User: The target is an FeS cluster biogenesis domain-containing protein from Bdellovibrionota, possibly just one domain of it, and the binder is an antibody Fv.

Target sequence: MSDSVIDRDRINTPQIQLEDEARNQLIMMWKFDPTLEDKVFRFSIDGKGCDGFDYACGFDVAHDEDFKVLVEGSENKFFAFDPFAARYMPFVQLDFKQDFQNNTEGFVVTNLAQTDFKGKFWRKDPTKELPLKGQQ

Starting antibody: VH: QVQLVQSGAEVKKPGASVKVSCKASGYESTEQLIHWVRQAPGQRPEWMGWIFLNFGMKKYSQKFQDRVNLTRDTSASTVFMELINLRFEDTAIYYCIRFTEDEPWGQGTLVTVSS VL: EIVLTQSPLSLPVTLGQPASISCRSSQDLQTSSGKNLFNWFQQRPGQSPRRLIYKASNRDSGVPDRFSGSGSGTDFTLRISRVEAEDIGVYYCMQLREKPYTFGQGTRLEIK

Modelled complex:
């Protein structure tokens, strides 16, 4: 594998629209689960479908290359994106929803820039490329 | 003050299931994180998982995740631990616990698995 | 998962004398903020366990001041300055740094 490295200097730190219920859930989990003391809340890209990327989120170990965003209402807790996720998730909404009919609940991630990465032709746009070190 | 009161002892056959209740009293039901720990005779305690009484969030130890189900009844201030496909090695005292306060463990529920 | 190893496993003591119990962790239990996610529990005969010490060195409410905890990272110690008859039982260390939470083997404290 070649040593292509993402150029973090050409990637903007993501912005997060944090809904109240998601914020409350995060604050409660960090308050009461001691194993999360050093954890960040990570946004990630799980894969790619016909309609663009599939997204995931969850508590995770911090990595040196992460882009970090302070969680509103905390003193020292962070959202994290690896450089790939930071490039392609510049505007993220995080909510917490309950589906009582299916008896499920959880965090819901929406990439508010999702339409910029739909279809096949967005890959040909140079402004949407993944910036790599050593590229001219 | 908070008290954790558990359901009574149970005797089960291998392959059966058991459901242990844990009622929290003396607190507002909000912000109650309840852990489940078991202790087999002569052995160290073993953490099984936790559940929030007032939220749907829960976590299981990987060892138990295929056999344990933690549930809650918020109106009764009660959590439940169900363990399925019981084996002889599941014979133990099962405790519910709040680790985040200076609270005693629940009194414990002895589950005996014998044929 | 993190393994906790207690020493000694059996501790006979004379009333009024000090006692010391060690616990070693297979992994560092200290967070980046310097907190040790490590507790001590006492289990008297026929009773459920009771937390004595949290975050390595903080006594729980109602725990006599003859109990103290020290240590950091991977090595922790519980001390009883003067053993009383009510201290008989098994003492467990516990880590909360990583799930699953795990306990030490226990140290059985008995009066000689």
């Amino acid at each position: 594998m070649s040593d292509s490295v993402i150029d973090r200097d050409r990637i903007n730190t993501p912005q997060i629209q944090l809904e109240d219920e998601a914020r409350n859930q995060l604050i409660m989990m960090w308050k009461f689960d001691p194993t999360l003391e050093d954890k960040v809340f990570r946004f990630s890209i799980d894969g790619k479908g016909c309609d663009g990327f599939d997204y995931a989120c969850g508590f995770d170990v911090a990595h040196d290359e992460d882009f970090k965003v302070l969680v509103e209402g905390s003193e020292n807790k962070f959202f994290a994106f690896d450089p790939f996720a930071a490039r392609y998730m510049p505007f993220v909404q995080l909510d917490f929803k309950q589906d009582f009919q299916n008896n499920t609940e959880g965090f819901v991630v929406t990439n508010l820039a999702q339409t910029d990465f739909k279809g096949k032709f967005w890959r040909k746009d140079p402004t949407k490329e993944l910036p790599l070190k050593g590229q001219q | 003050q908070v008290q954790l009161v558990q359901s009574g002892a149970e005797v089960k056959k291998p392959g059966a299931s058991v459901k242990v209740s844990c009622k929290a009293s003396g607190y507002e039901s909000t912000e109650q994180l309840i852990h489940w720990v078991r202790q087999a005779p002569g052995q160290r305690p073993e953490w099984m998982g936790w559940i929030f009484l007032n939220f749907g969030m829960k976590k299981y130890s990987q060892k138990f995740q295929d056999r344990v189900n933690l549930t809650r009844d918020t109106s009764a201030s009660t959590v439940f631990m169900e363990l399925i496909n019981l084996r002889f090695e599941d014979t133990a005292i099962y405790y519910c616990i709040r680790f985040t306060e200076d609270e005693p463990w629940g009194q414990g529920t002895l589950v005996t698995v014998s044929s | 998962e993190i393994v906790l190893t207690q020493s000694p496993l059996s501790l006979p003591v004379t009333l009024g004398q000090p006692a010391s119990i060690s616990c070693r962790s297979s992994q560092d239990l200290q967070t980046s903020s310097g907190k040790n996610l490590f507790n001590w529990f006492q289990q008297r005969p026929g009773q459920s366990p009771r937390r004595l010490i949290y975050k390595a060195s903080n006594r729980d409410s109602g725990v006599p001041d003859r109990f103290s905890g020290s240590g950091s990272g991977t090595d922790f110690t519980l001390r009883i300055s003067r053993v009383e008859a009510e201290d008989i039982g098994v003492y467990y260390c516990m880590q909360l740094r990583e799930k699953p939470y795990t306990f030490g083997q226990g140290t059985r404290l008995e009066i000689k």

What is the site like?

Expert: It comprises a helical region around Met28, Met29 and Phe32, acidic loop residues Asp33, Glu37 and Asp38, and strand residues including Phe96, Gln98 and Glu105. Numbering is sequential along each chain, not by an antibody scheme. All structures and binding effects here are computed rather than measured.

User: Would heavy-chain Gly56→Asp / light-chain Thr31→Asp be a gain or a loss for binding?

Expert: A predicted loss, so the starting antibody remains the template, meaning the best design so far. There, the heavy-chain Gly56 backbone hydrogen-bonds to target Glu105, and light-chain Thr31 rests against target Glu37. The mutant cannot be placed reliably, but each aspartate would plausibly be repelled by the nearby glutamate.

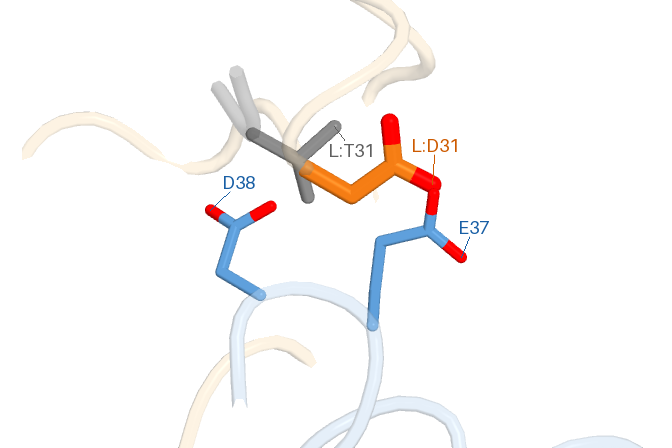
Light-chain Thr31→Asp is overlaid on the template's pose, with the old side chain gray, the new one orange, and target Glu37 and Asp38 blue. Each close-up shows one of several predicted models, with close polar atoms joined by dashes; the description keeps to bonds found in a majority of the models.

User: Does heavy-chain Gly56→Pro / heavy-chain Met57→Gly / light-chain Lys99→Ser make the association less stable?

Expert: No, it is predicted to become far more stable, and this mutant becomes the template. Heavy-chain Met57's contacts with target Met29 and Phe96 go, but the new proline lies against target Phe96 and Gln98, its backbone bonding to Gln25. The new glycine takes over the backbone bond to target Glu105. Light-chain position 99 gives up its hydrogen bond to target Thr35 and its salt bridge to Asp33, which pairs with heavy-chain Lys59 instead. Proline followed by glycine may favor a better-fitting turn, though no replacement is tested alone.

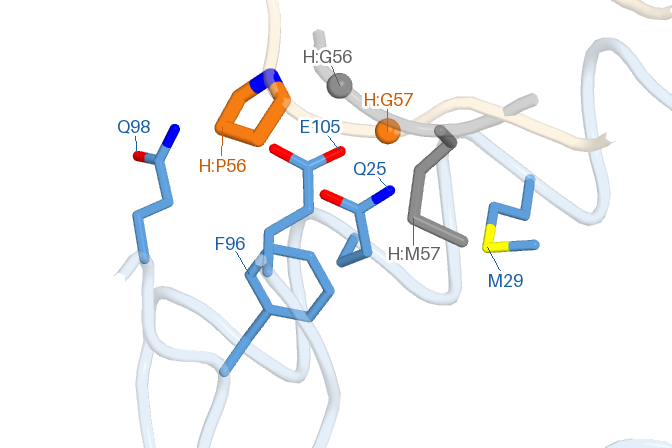
Heavy-chain Gly56→Pro / Met57→Gly is shown with target Gln25, Met29, Phe96, Gln98 and Glu105.

User: Does heavy-chain Glu31→Gln / heavy-chain Pro56→Asn / light-chain Ser99→Ile improve binding?

Expert: No, predicted binding is far worse. In the template, heavy-chain Glu31 touches target Met28 and Phe32, the proline meets target Gln25, Phe96 and Gln98, and light-chain Ser99 grazes target Thr35. Removing the proline may loosen the turn, but there is no dependable model of this complex to show the cause.

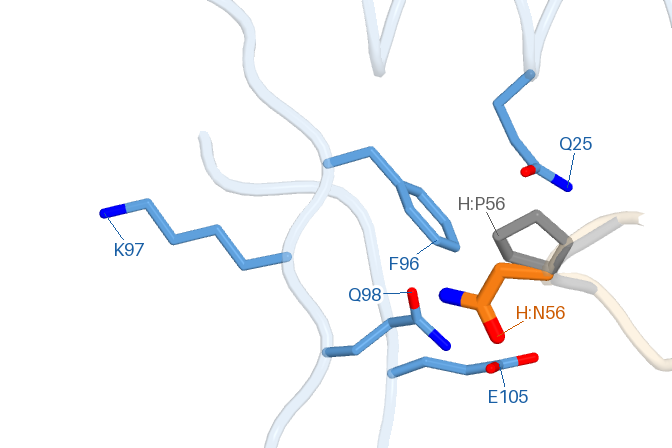
Heavy-chain Pro56→Asn is overlaid on the template's pose near target Gln25, Phe96 and Gln98.

User: Is heavy-chain Pro56→Leu / light-chain Ser99→Asp / light-chain Tyr101→Asp a gain or a loss?

Expert: A loss in computed binding. Leucine still reaches target Phe96 and Gln98 but lacks the backbone bond to Gln25. Light-chain Tyr101's packing against target Pro34 and Thr35 disappears, and both aspartates only skim Thr35. Their charge probably suits this acidic region poorly.

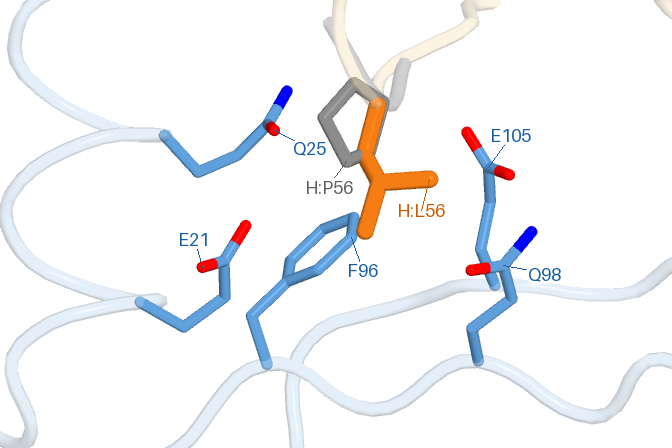
Heavy-chain Pro56→Leu appears beside target Gln25, Phe96 and Gln98.

User: Does heavy-chain Phe55→Asp / light-chain Ser32→Glu / light-chain Ser99→Gly destabilize the association?

Expert: Yes, it is modelled as less stable. The phenylalanine covers target Asn24, Gln25 and Met28, whereas aspartate hardly reaches Met28. The glutamate keeps a backbone bond to target Asp38 but trades serine's side-chain bond for a closely placed like charge. Both changes could hurt, while light-chain position 99 stays marginal.

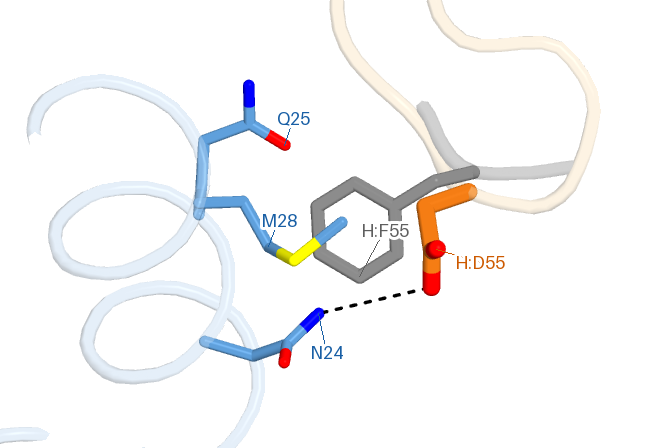
Heavy-chain Phe55→Asp is shown with target Asn24, Gln25 and Met28.

User: Does heavy-chain Leu33→Tyr / light-chain Ser32→Tyr improve binding?

Expert: No, it is expected to make binding much worse. The template's leucine sits against target Phe32, and its serine hydrogen-bonds to target Asp38. Tyrosine may be too bulky at either spot, although the mutant's placement is too uncertain to tell.

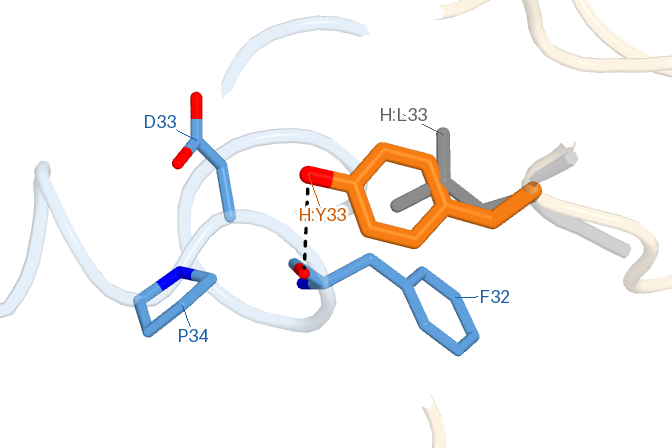
Heavy-chain Leu33→Tyr appears near target Phe32, Asp33 and Pro34.

User: Would heavy-chain Thr30→Glu / heavy-chain Lys58→Arg / light-chain Lys35→Asn be a gain or a loss?

Expert: A predicted gain, and all three enter the template. Heavy-chain Lys58 scarcely meets target Glu105, while arginine lies along it with a salt bridge and a backbone hydrogen bond. Its broad guanidinium group suits a carboxylate, which may outweigh losing light-chain Lys35's salt bridge to target Glu37. Heavy-chain position 30 makes no lasting contact either way.

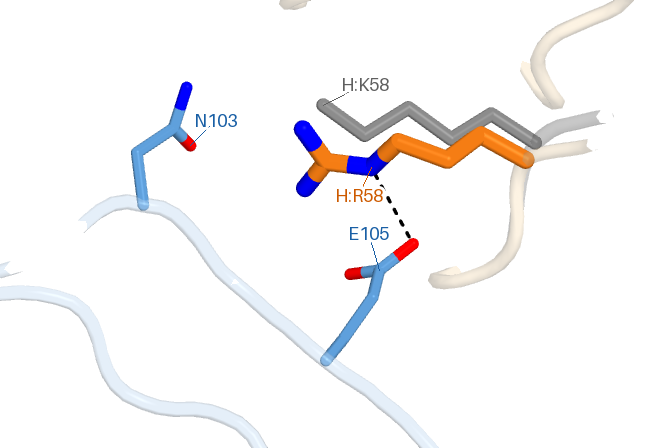
Heavy-chain Lys58→Arg is shown with target Asn103 and Glu105.

User: Does heavy-chain Pro56→Ile / light-chain Thr31→Tyr / light-chain Arg97→Asn make the association less stable?

Expert: Yes, far less stable in the predictions. In the template, the proline's backbone bonds to target Gln25, the threonine bonds to target Glu37, and the arginine pairs with target Asp38. Disturbing any of these could matter, but no trustworthy arrangement emerges for the mutant.

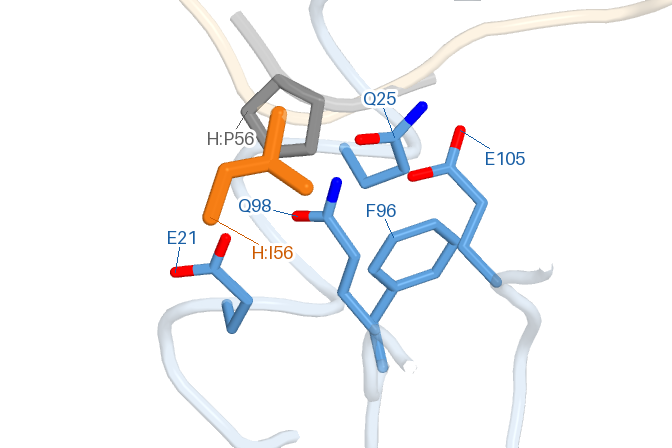
Heavy-chain Pro56→Ile appears with target Gln25, Phe96 and Gln98.

User: Does heavy-chain Phe55→Met / light-chain Tyr101→Leu improve binding?

Expert: Yes, predicted binding improves, and both join the template. Methionine keeps contact with target Gln25 and Met28, though not Asn24. Leucine gives up tyrosine's bond to target Asp33 and most of its packing. Those losses do not explain the gain. The interface may settle better overall, since heavy-chain Phe52 now reaches target Met29 and light-chain Arg97 bonds to the backbone of target Glu37.

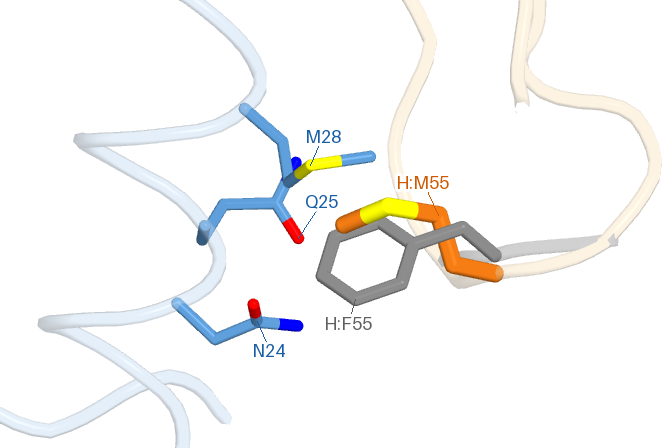
Heavy-chain Phe55→Met is shown beside target Asn24, Gln25 and Met28.

User: Is heavy-chain Leu33→Gly / Phe52→Thr a gain or a loss?

Expert: A large predicted loss. Glycine nearly abandons leucine's contact with target Phe32 and Asp33, while threonine retains target Met28 and Phe32 but misses Met29. The backbone bonds from heavy-chain Pro56 and Gly57 also vanish. Despite some new contacts elsewhere, the smaller residues probably leave the hydrophobic patch poorly covered.

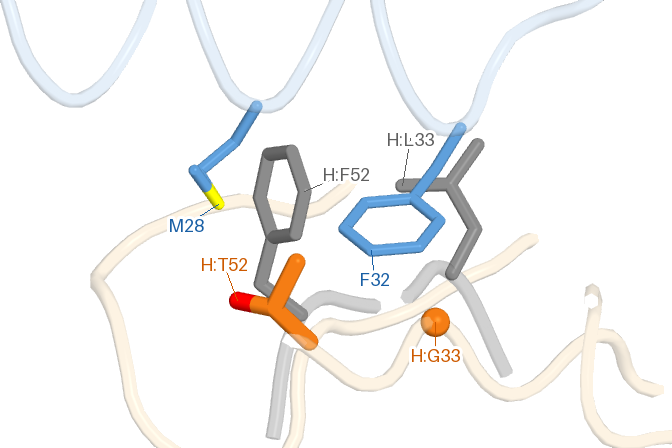
Heavy-chain Leu33→Gly / Phe52→Thr appears with target Met28 and Phe32, the template overlaid on the mutant's pose.

User: Does heavy-chain Phe52→Tyr / light-chain Ser32→Thr destabilize the association?

Expert: Yes, computed stability falls sharply. Tyrosine keeps target Met29 but loses Met28 and Phe32, and heavy-chain Arg58 loses its bond to the target Asn103 backbone. Threonine preserves serine's bonds to target Asp38, so the likelier cause is tyrosine's added hydroxyl fitting poorly among nonpolar side chains.

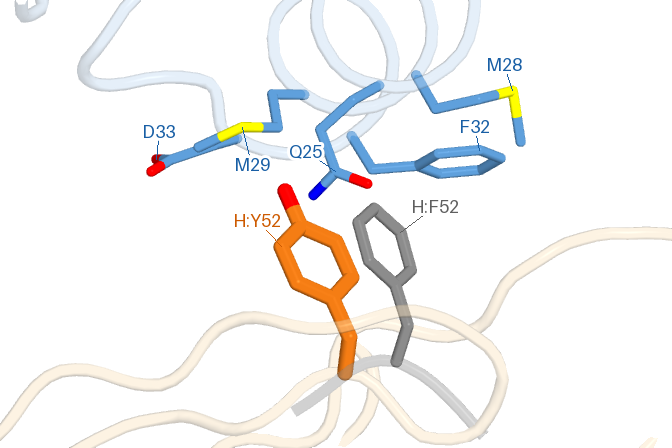
Heavy-chain Phe52→Tyr is shown among target Met28, Met29 and Phe32.

User: Does heavy-chain Phe52→Leu / heavy-chain Arg58→Ser / light-chain Leu96→Pro improve binding?

Expert: No, modelled binding is far worse. The new leucine leaves target Met28, Met29 and Phe32 and only brushes Gln25. Serine loses arginine's salt bridge to target Glu105 and its bond to Asn103. Proline preserves the contacts with target Pro34 and Thr35, which suggests the heavy-chain replacements matter more.

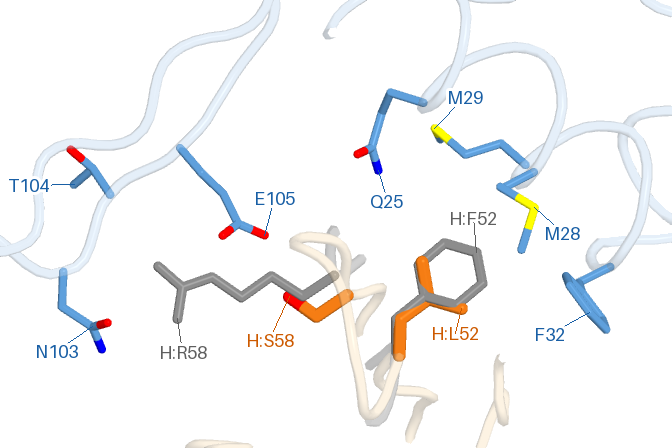
Heavy-chain Phe52→Leu / Arg58→Ser appears with target Met28, Met29, Phe32, Asn103 and Glu105.

User: Would heavy-chain Trp50→Val / Gly57→Tyr be a gain or a loss?

Expert: A large loss is expected. Tryptophan touches target Met29 and bonds to Asp33, whereas valine makes no persistent contact. Tyrosine takes over both roles, but the backbone bonds to target Glu105 and Gln25 go, and heavy-chain Phe52 parts from target Met28 and Met29. A ring in place of glycine may distort the loop.

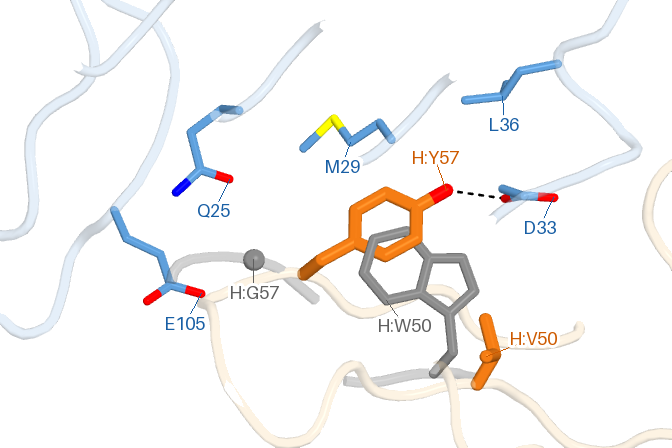
Heavy-chain Trp50→Val / Gly57→Tyr is shown with target Gln25, Met29, Asp33 and Glu105.

User: Does heavy-chain Thr100→Gln / light-chain Ser32→Lys make the association less stable?

Expert: No, predicted stability is about the same, and the template stays. Glutamine reaches target Phe32, where threonine has no steady partner. Lysine lies against target Asp38 and keeps the backbone bond, but loses serine's side-chain bond without forming a salt bridge. These effects may cancel, or each may be small.

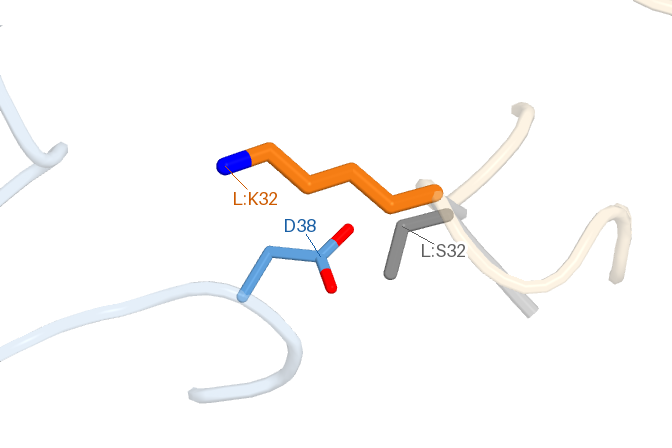
Light-chain Ser32→Lys appears next to target Asp38.

User: Does heavy-chain Phe99→Gln / light-chain Ser33→Lys improve binding?

Expert: No, it is predicted to be roughly neutral and is not kept. Glutamine bonds to the backbone of target Phe32, where the phenylalanine it replaces makes no consistent contact. Lysine turns serine's hydrogen bond to target Glu37 into a salt bridge, but light-chain Thr31 loses its own bond there, perhaps offsetting any benefit.

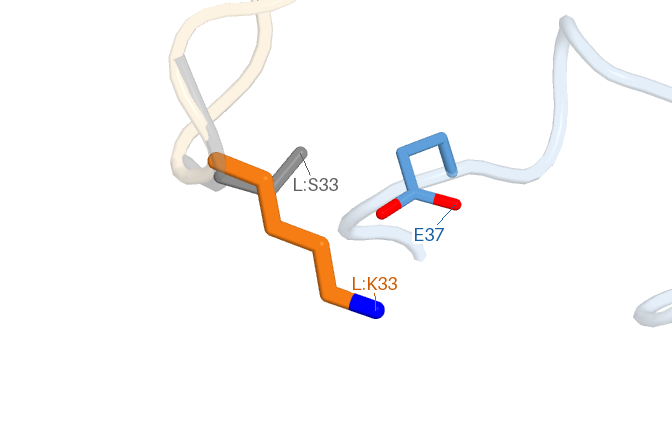
Light-chain Ser33→Lys is shown with target Glu37.

User: Which design is best overall, and what does this target want?

Expert: The best carries heavy-chain Thr30→Glu / Phe55→Met / Gly56→Pro / Met57→Gly / Lys58→Arg and light-chain Lys35→Asn / Lys99→Ser / Tyr101→Leu. It is predicted to bind far better than the starting antibody, with a confidently modelled interface.

Final antibody: VH: QVQLVQSGAEVKKPGASVKVSCKASGYESEEQLIHWVRQAPGQRPEWMGWIFLNMPGRKYSQKFQDRVNLTRDTSASTVFMELINLRFEDTAIYYCIRFTEDEPWGQGTLVTVSS VL: EIVLTQSPLSLPVTLGQPASISCRSSQDLQTSSGNNLFNWFQQRPGQSPRRLIYKASNRDSGVPDRFSGSGSGTDFTLRISRVEAEDIGVYYCMQLRESPLTFGQGTRLEIK

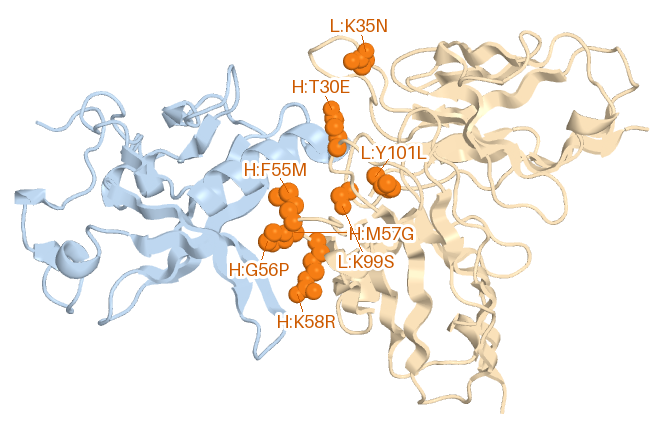
The whole final complex has the target in pale blue, the antibody in pale orange, and side chains that differ from the start as orange spheres.

The predictions favor hydrophobic cover for target Met28, Met29 and Phe32, supplied by heavy-chain Leu33, Trp50, Phe52 and Met55. They also favor heavy-chain Pro56 and Gly57, whose backbones bond to target Gln25 and Glu105, followed by positive heavy-chain Arg58 and Lys59, which pair with target Glu105 and Asp33. At target Glu37 and Asp38, small hydroxyl side chains at light-chain positions 31 to 33 and light-chain Arg97 serve well, and mutants adding lysine there bring no clear predicted gain.

They disfavor mutants that put new carboxylates beside the target's acidic residues, place tyrosine at light-chain position 31 or 32, or replace heavy-chain Leu33, Trp50, Phe52 or the proline–glycine pair. Since every mutant combines replacements, each position's preference remains an inference.